Scientist: The target is fibroblast growth factor 2: MAAGAAGSITTLPALPDDGGGGAFPPGHFKDPKRLYCKNGGFFLRINPDGRVDGVREKSDPHIKLQLQAEERGVVSIKGVSANRFLAMKEDGRLLALKCATEECFFFERLESNNYNTYRSRKYSDWYVALKRTGQYKPGPKTGPGQKAILFLPMSAKS

The starting binder is a nanobody: QWQLVESGGGLVQAGGSLRLSCTASGFTFSTYEMGWYRQTAGNEREWVALIDTEGDTGYADSVKGRFTISRDNAKNTVYLQMNSLKPEDTAVYYCTATSDSSDYPEPDYWGQGTPVTVSS

Co-folded model of the target and the binder:
């Protein structure tokens, strides 16, 4: 066997292109992603000060995200550069925290056309969403069927 | 027939200000997201700013803090206040309108454009 260790699932040698993290077991390291919002064509951005917005520039250093499985179908979303976890607050704000809390976990669901949604586990009626302005859409204004909640995970390896 | 008519472009020295206006007709203005794009010679049109139907605004990073978009639904008019202008802001500026239900990131309607030249 090449470098792969016997008796353990250690590697997936093919580079995933646009898939979600479904090929990896929960809790394992995954390659970073960019999350492309169908509404307005913005990448989800986690800024160093914890602000969350969208940007169209593919080379922006703050759109590289690490989606980490917490359990089956539940992920945290961490800005690699900002080193902060996306959180949905009780008032529907999106912001990013230095440490993961109960507000930092999202149900990841594959929808049609290879887009995913990210629904707050703690505030389960509300979704991660971006407006066409590049601002985030507050949780209470989000809902199923909106383009604003649809994100395509794209490879961010650089 | 819809129409978007820009005005307010011209020649200005670096550090100066201009206010662009765009008056719309032929559609229900209050239900459209209004915006501005610009195009420099030899380049693709680039997004500058957007104001949605709720009045929330967004800006390209290159213009944040210098440009302000606003709308007046009673006058069917969107504005772009451009302050602290730089030579790299020289472009043709296009007013745009997008239905809030559009399936595409690109605008539905485009104006003819108004040229802005920022001299050093």
């Amino acid at each position: 066997m090449a470098a792969g260790a016997a008796g353990s699932i250690t590697t997936l040698p093919a580079l995933p292109d646009d898939g979600g993290g479904g090929a990896f077991p929960p809790g394992h390291f995954k390659d970073p992603k960019r999350l492309y919002c169908k509404n307005g064509g913005f990448f989800l951005r986690i800024n160093p000060d914890g602000r969350v917005d969208g940007v169209r520039e593919k080379s922006d250093p703050h759109i590289k995200l690490q989606l980490q499985a917490e359990e089956r179908g539940v992920v945290s979303i961490k800005g690699v550069s900002a080193n902060r976890f996306l959180a949905m607050k009780e008032d529907g704000r999106l912001l990013a925290l230095k440490c993961a809390t109960e507000e930092c976990f999202f149900f990841e669901r594959l929808e049609s056309n290879n887009y995913n949604t990210y629904r707050s586990r703690k505030y389960s009626d509300w979704y991660v969403a971006l407006k066409r302005t590049g601002q985030y859409k507050p949780g209470p204004k989000t809902g199923p069927g909106q383009k604003a909640i649809l994100f395509l995970p794209m490879s961010a390896k650089s | 027939q819809w129409q978007l008519v820009e005005s307010g472009g011209g020649l200005v020295q670096a550090g100066g200000s201009l206010r662009l206006s765009c008056t719309a007709s032929g559609f229900t203005f209050s239900t459209y997201e209004m915006g501005w794009y610009r195009q420099t010679a030899g380049n693709e049109r680039e997004w500058v700013a957007l104001i949605d139907t709720e009045g929330d605004t967004g800006y390209a990073d290159s213009v944040k803090g210098r440009f302000t978009i606003s709308r007046d639904n009673a006058k069917n008019t969107v504005y772009l206040q451009m302050n602290s202008l730089k030579p790299e802001d020289t472009a043709v500026y296009y007013c745009t309108a997008t239905s809030d239900s559009s399936d595409y990131p690109e605008p539905d309607y485009w104006g003819q454009g108004t040229p802005v030249t920022v001299s050093s």

How does it sit?

Colleague: Every structure and outcome here is computed, and none is measured. Numbering runs sequentially along each chain, without an antibody scheme. The binder meets a basic surface: its E33, D61 and D103 form salt bridges with target R132, R45 and K147 respectively, while its CDR2 residues D52, E54 and D56 pair with target K131. In the framework, W47 rests against target F42 and R56, and Y37 hydrogen-bonds to that arginine. Each step edits the best design so far, the template.

Scientist: First is D52N/D56R/D103E. Binder D52 and D56 pair with target K131, and D103 with target K147. Does this do anything to binding?

Colleague: Yes, it greatly weakens predicted binding, so the template stays. No reliable pose emerges. Removing two acids and adding an arginine beside a lysine plausibly turns attraction into repulsion, though the edits aren't separated.

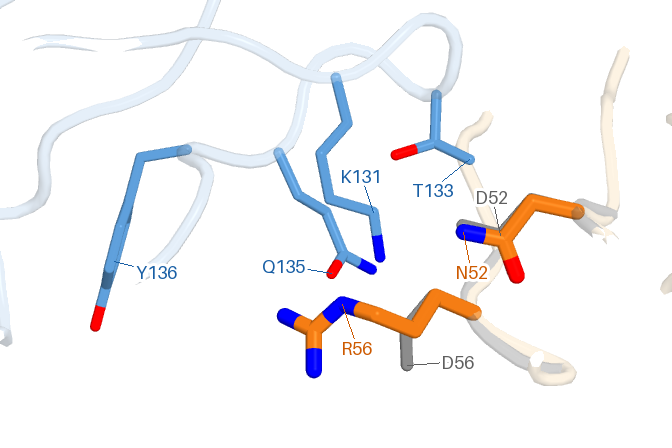
D56R and D52N overlaid on the template's pose near target K131 and T133, with old side chains gray, new ones orange and target residues blue. In every panel, a dashed line is a polar contact in that particular model; the text follows the consensus of the predictions, so the two can differ.

Scientist: D100K/D108Q changes two CDR3 residues with no lasting target contact. Does it favour or disfavour binding?

Colleague: It favours binding in the prediction and becomes the template. Binder K100 only grazes target K147, Q108 makes no stable contact, and E54 loses a salt bridge to target K141. These contacts don't explain the gain.

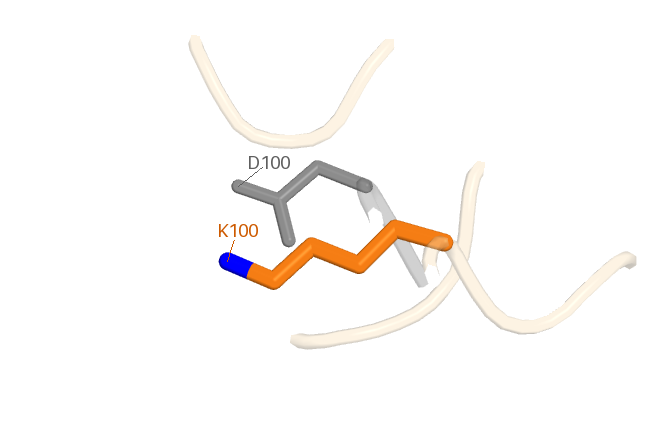
D100K, with no target residue near enough to draw.

Scientist: Next is G58Y/S102E/D103E. Binder G58 brushes target T133, while S102 has a backbone hydrogen bond and D103 a salt bridge to target K147. Should we expect improvement?

Colleague: No, expect a steep decline, and the edits are dropped. The binder has no dependable placement. Tyrosine may crowd the space at glycine, but either glutamate could contribute.

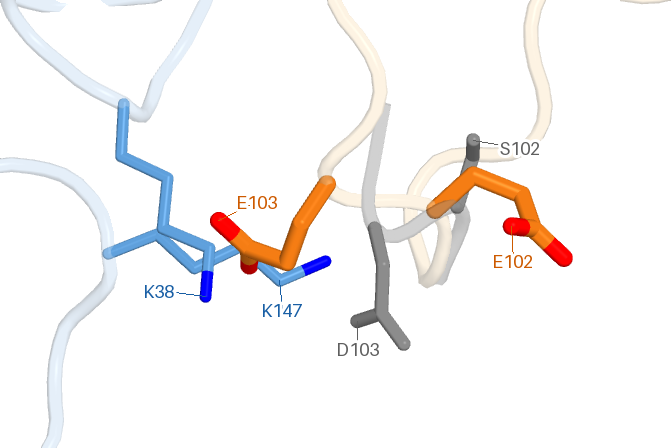
D103E and S102E overlaid on the template's pose, with target K38 and K147.

Scientist: G58H/P105M replaces that same glycine and the proline lying against target G40 and G41. Does it weaken or strengthen the grip?

Colleague: It weakens the modelled grip sharply, leaving the template unchanged. No convincing pose appears. Target glycines allow a close approach, which methionine may spoil, and histidine adds bulk at binder position 58.

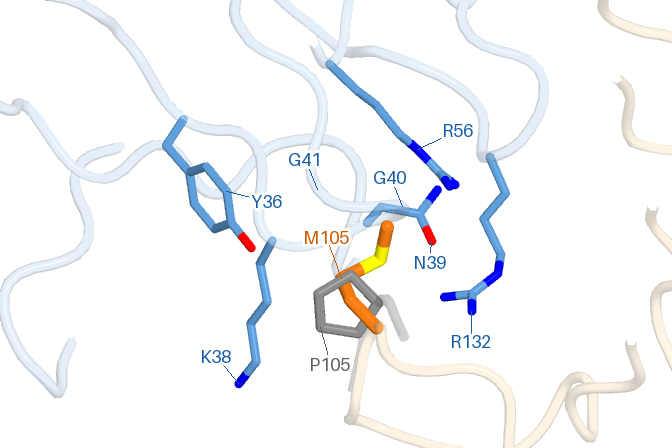
P105M overlaid on the template's pose, with target residues including G40 and G41.

Scientist: Binder S101 makes a backbone hydrogen bond to target K147. Does S101D improve binding?

Colleague: Yes, predicted binding improves, and S101D joins the template. The aspartate only skims target K147, so the benefit may come from longer-range attraction to this basic surface.

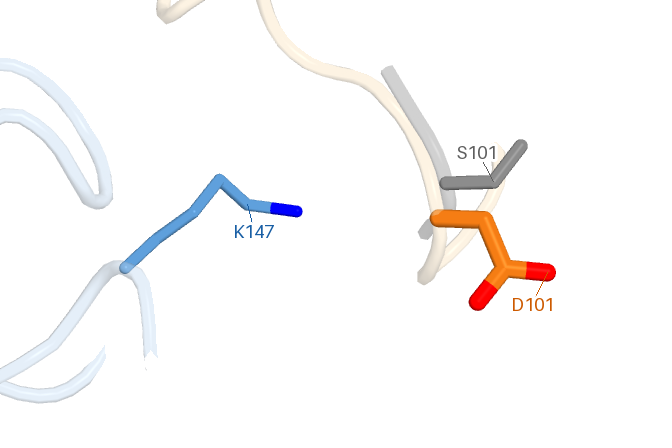
S101D beside target K147.

Scientist: How does G58L alone affect affinity, given the glycine's light contact with target T133?

Colleague: Computed affinity falls a long way, so glycine stays. There is no trustworthy pose, and this time one edit is responsible. Leucine, histidine and tyrosine all accompany that result, suggesting too little room or a backbone shape that needs glycine.

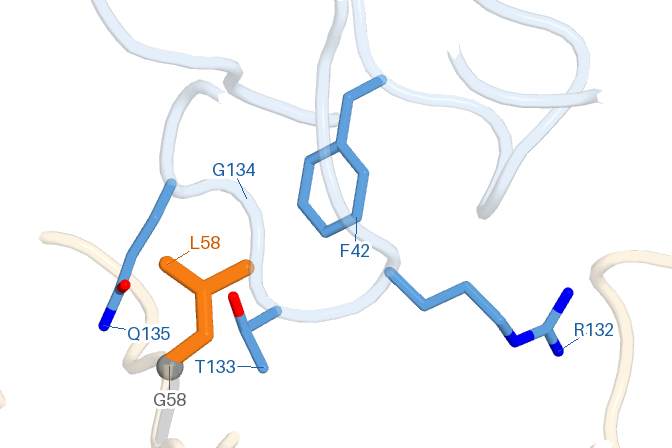
G58L overlaid on the template's pose, near target F42, R132 and T133.

Scientist: Binder D56 forms a salt bridge with target K131. Does D56T do anything to binding?

Colleague: Yes, predicted binding is much weaker, and we keep aspartate. The variant finds no reliable pose. Neither threonine nor the earlier arginine can form a salt bridge with lysine, so the negative charge probably matters.

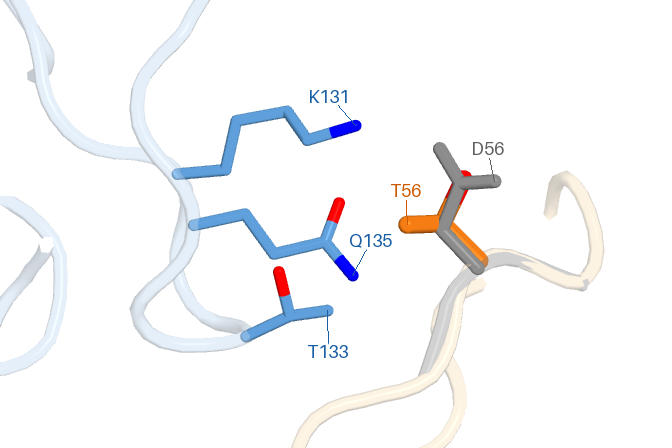
D56T with target K131, T133 and Q135.

Scientist: In T57F/Y104L, the old residues make backbone hydrogen bonds to target Q135 and R132 respectively. Is binding favoured or disfavoured?

Colleague: It is disfavoured in the prediction, and the template stands. Binder F57 keeps its bond, but L104 scarcely reaches target R132. Elsewhere, binder W47 gains contact with target T133, D52 a salt bridge to target K131, and S99 a backbone bond to target R132. Losing the bond or ring at binder 104 may outweigh these, though phenylalanine could also cost something.

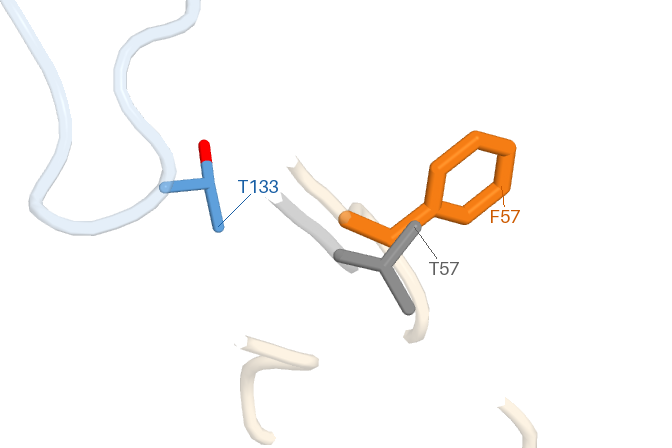
T57F beside target T133.

Scientist: Now E33W/T57N/S102Y. Binder E33 lies against target R132 in a salt bridge, while T57 and S102 have backbone bonds to target Q135 and K147. Should the binder improve?

Colleague: No, expect a large decline, so nothing carries forward. Without a credible pose, I can only suggest that the two big aromatic side chains are hard to accommodate.

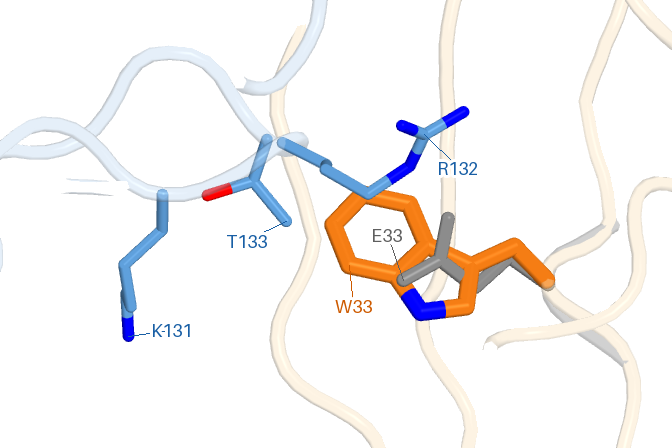
E33W overlaid on the template's pose, with target K131, R132 and T133.

Scientist: E33H/D52Y/S102W changes two of those positions again, plus binder D52, which rests on target T133. Is the grip weaker or stronger?

Colleague: Far weaker, as modelled, and the template is retained. Again no placement is dependable. Three rings replace smaller polar groups, so crowding is plausible, but no single edit can be blamed.

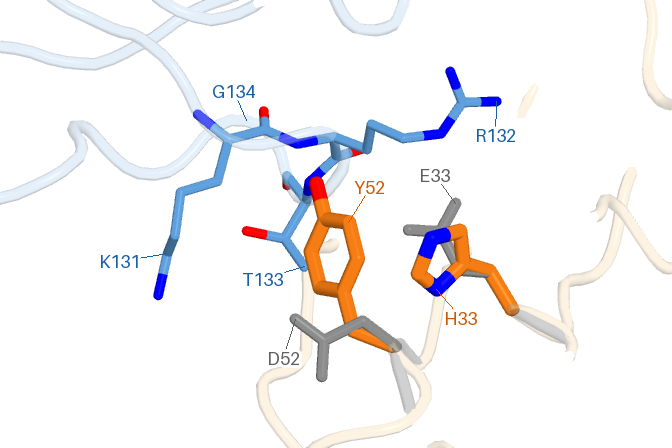
D52Y and E33H overlaid on the template's pose, with target K131 through G134.

Scientist: Binder L50 sits against target R132 and T133, and K100 now has no persistent contact. What does L50E/K100S do to binding?

Colleague: It makes predicted binding much worse and is discarded. Binder E50 still touches target R132, without a salt bridge, and loses target T133. Binder S100 gains a backbone bond to target K147, W47 meets target T133, and T98 and P105 engage target R132. Partly burying a charge in leucine's place may cost more than those contacts return.

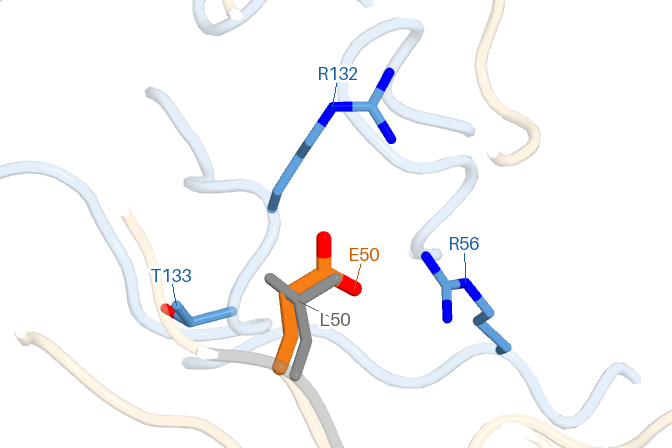
L50E with target R56, R132 and T133.

Scientist: Consider E33A/T57S/Y104H. Binder E33 pairs with target R132, and T57 and Y104 have backbone bonds to target Q135 and R132. What is the effect on affinity?

Colleague: Predicted affinity increases, and all three edits enter the template. Binder A33 only brushes target R132, and S57 lightly touches target T133 and Q135. Binder H104 keeps the backbone bond to target R132, and S102 gains one. The salt bridge is dispensable in this combination. Perhaps alanine lets the arginine settle against CDR3, but no edit is isolated.

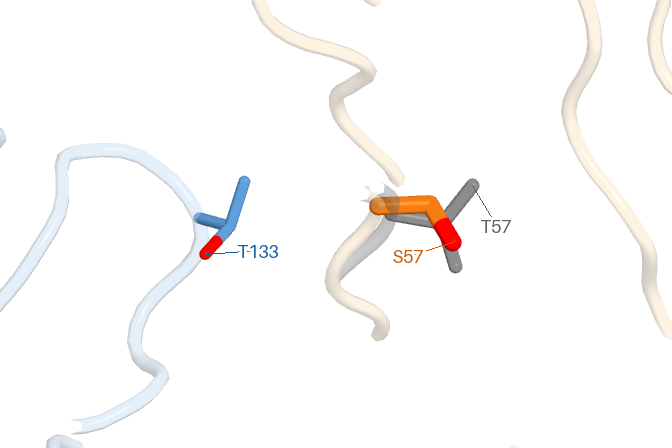
T57S beside target T133.

Scientist: Binder S99 grazes target R132, S102 bonds to it through the backbone, and P105 covers target G40 and G41. Does S99A/S102P/P105A change binding at all?

Colleague: Yes, it severely weakens computed binding and isn't kept. Neither alanine holds a contact, and P102 hardly touches target R132. The pose shifts: binder E54 pairs with target K131 and K141, and D56 meets target Q135, but Y37 and W47 lose their hold on the target's F42 and R56 patch. A reshaped CDR3 may tip the framework away.

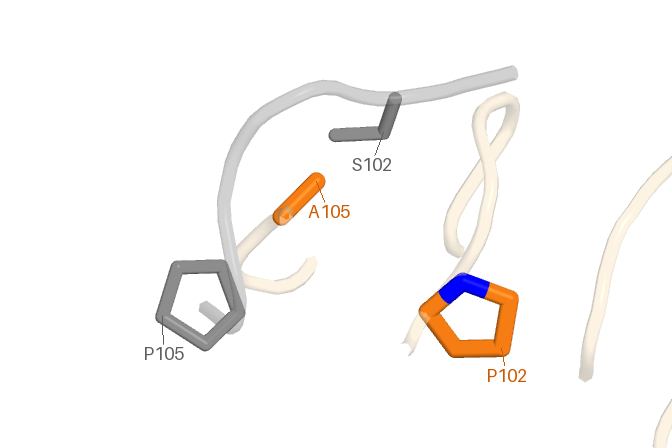
P105A and S102P, with the old binder overlaid on the new pose and no target residue near enough to draw.

Scientist: L50V/S99D/S102E alters those two serines and the leucine against target R132 and T133. Does it favour binding or disfavour it?

Colleague: It strongly disfavours predicted binding, so the template holds. Binder V50 retains only target T133, D99 grazes target R132, and E102 has backbone bonds to target R132 and K147. Binder H104 loses its bond to target R132, and D56 its close packing with target K131. Valine may be too short to support the arginine, though the new acids could also disturb the loop.

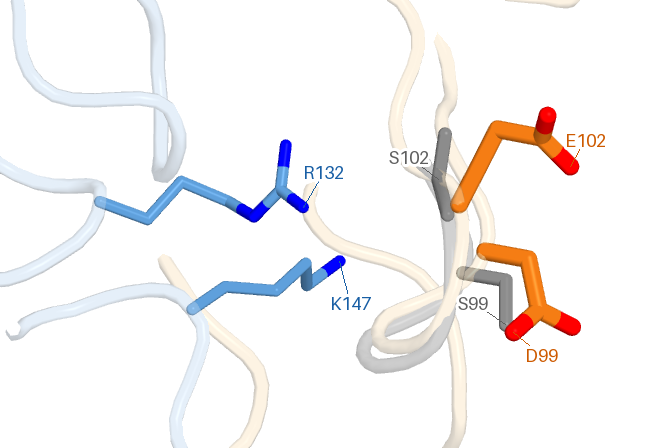
S102E and S99D with target R132 and K147.

Scientist: Does S102P alone, replacing the serine whose backbone bonds to target R132, improve binding?

Colleague: No, predicted binding is far worse, and serine stays. No reliable pose forms. Proline restricts the backbone and lacks an amide hydrogen, so it probably disrupts the loop's shape.

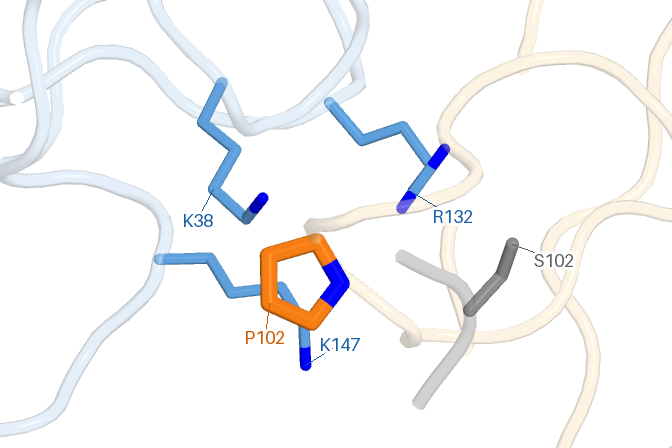
S102P overlaid on the template's pose, with target K38, R132 and K147.

Scientist: Which design comes out best?

Colleague: The one carrying E33A/T57S/D100K/S101D/Y104H/D108Q. It is predicted to bind far better than the start, with a confidently modelled interface. Its sequence is: QWQLVESGGGLVQAGGSLRLSCTASGFTFSTYAMGWYRQTAGNEREWVALIDTEGDSGYADSVKGRFTISRDNAKNTVYLQMNSLKPEDTAVYYCTATSKDSDHPEPQYWGQGTPVTVSS

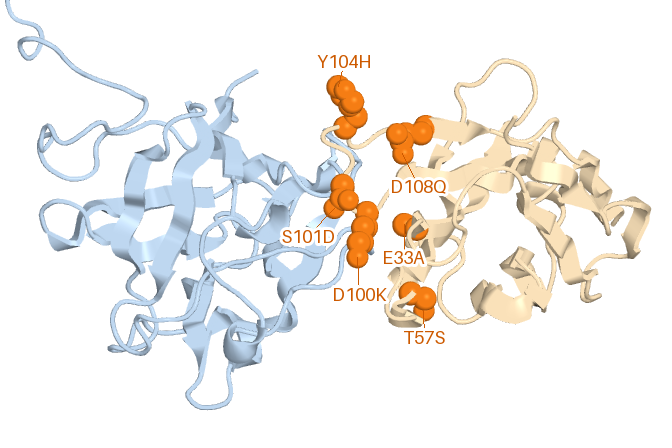
The final complex, with the target pale blue, the binder pale orange and side chains that differ from the start as orange spheres.

Scientist: So what does this target want from a binder?

Colleague: The predictions favour well-placed acids around a closely fitted centre. Binder D56, D61 and D103 pair with target K131, R45 and K147, with D56 the best supported, and an aspartate at binder 101 helps. In the centre, aromatic W47 and Y37 hold the target's F42 and R56 patch, hydrophobic L50 lies against target R132 and T133, and compact P105 covers target G40 and G41. Target R132 also takes backbone hydrogen bonds from binder S102 and H104, and need not have an acid at binder 33.

On the binder, the predictions favour keeping glycine at 58, the charge at 56 and serine at 102, where proline should be avoided. Less certainly, since those edits come in groups, they argue against rings at 33 or 102, shortening or charging L50, and replacing P105.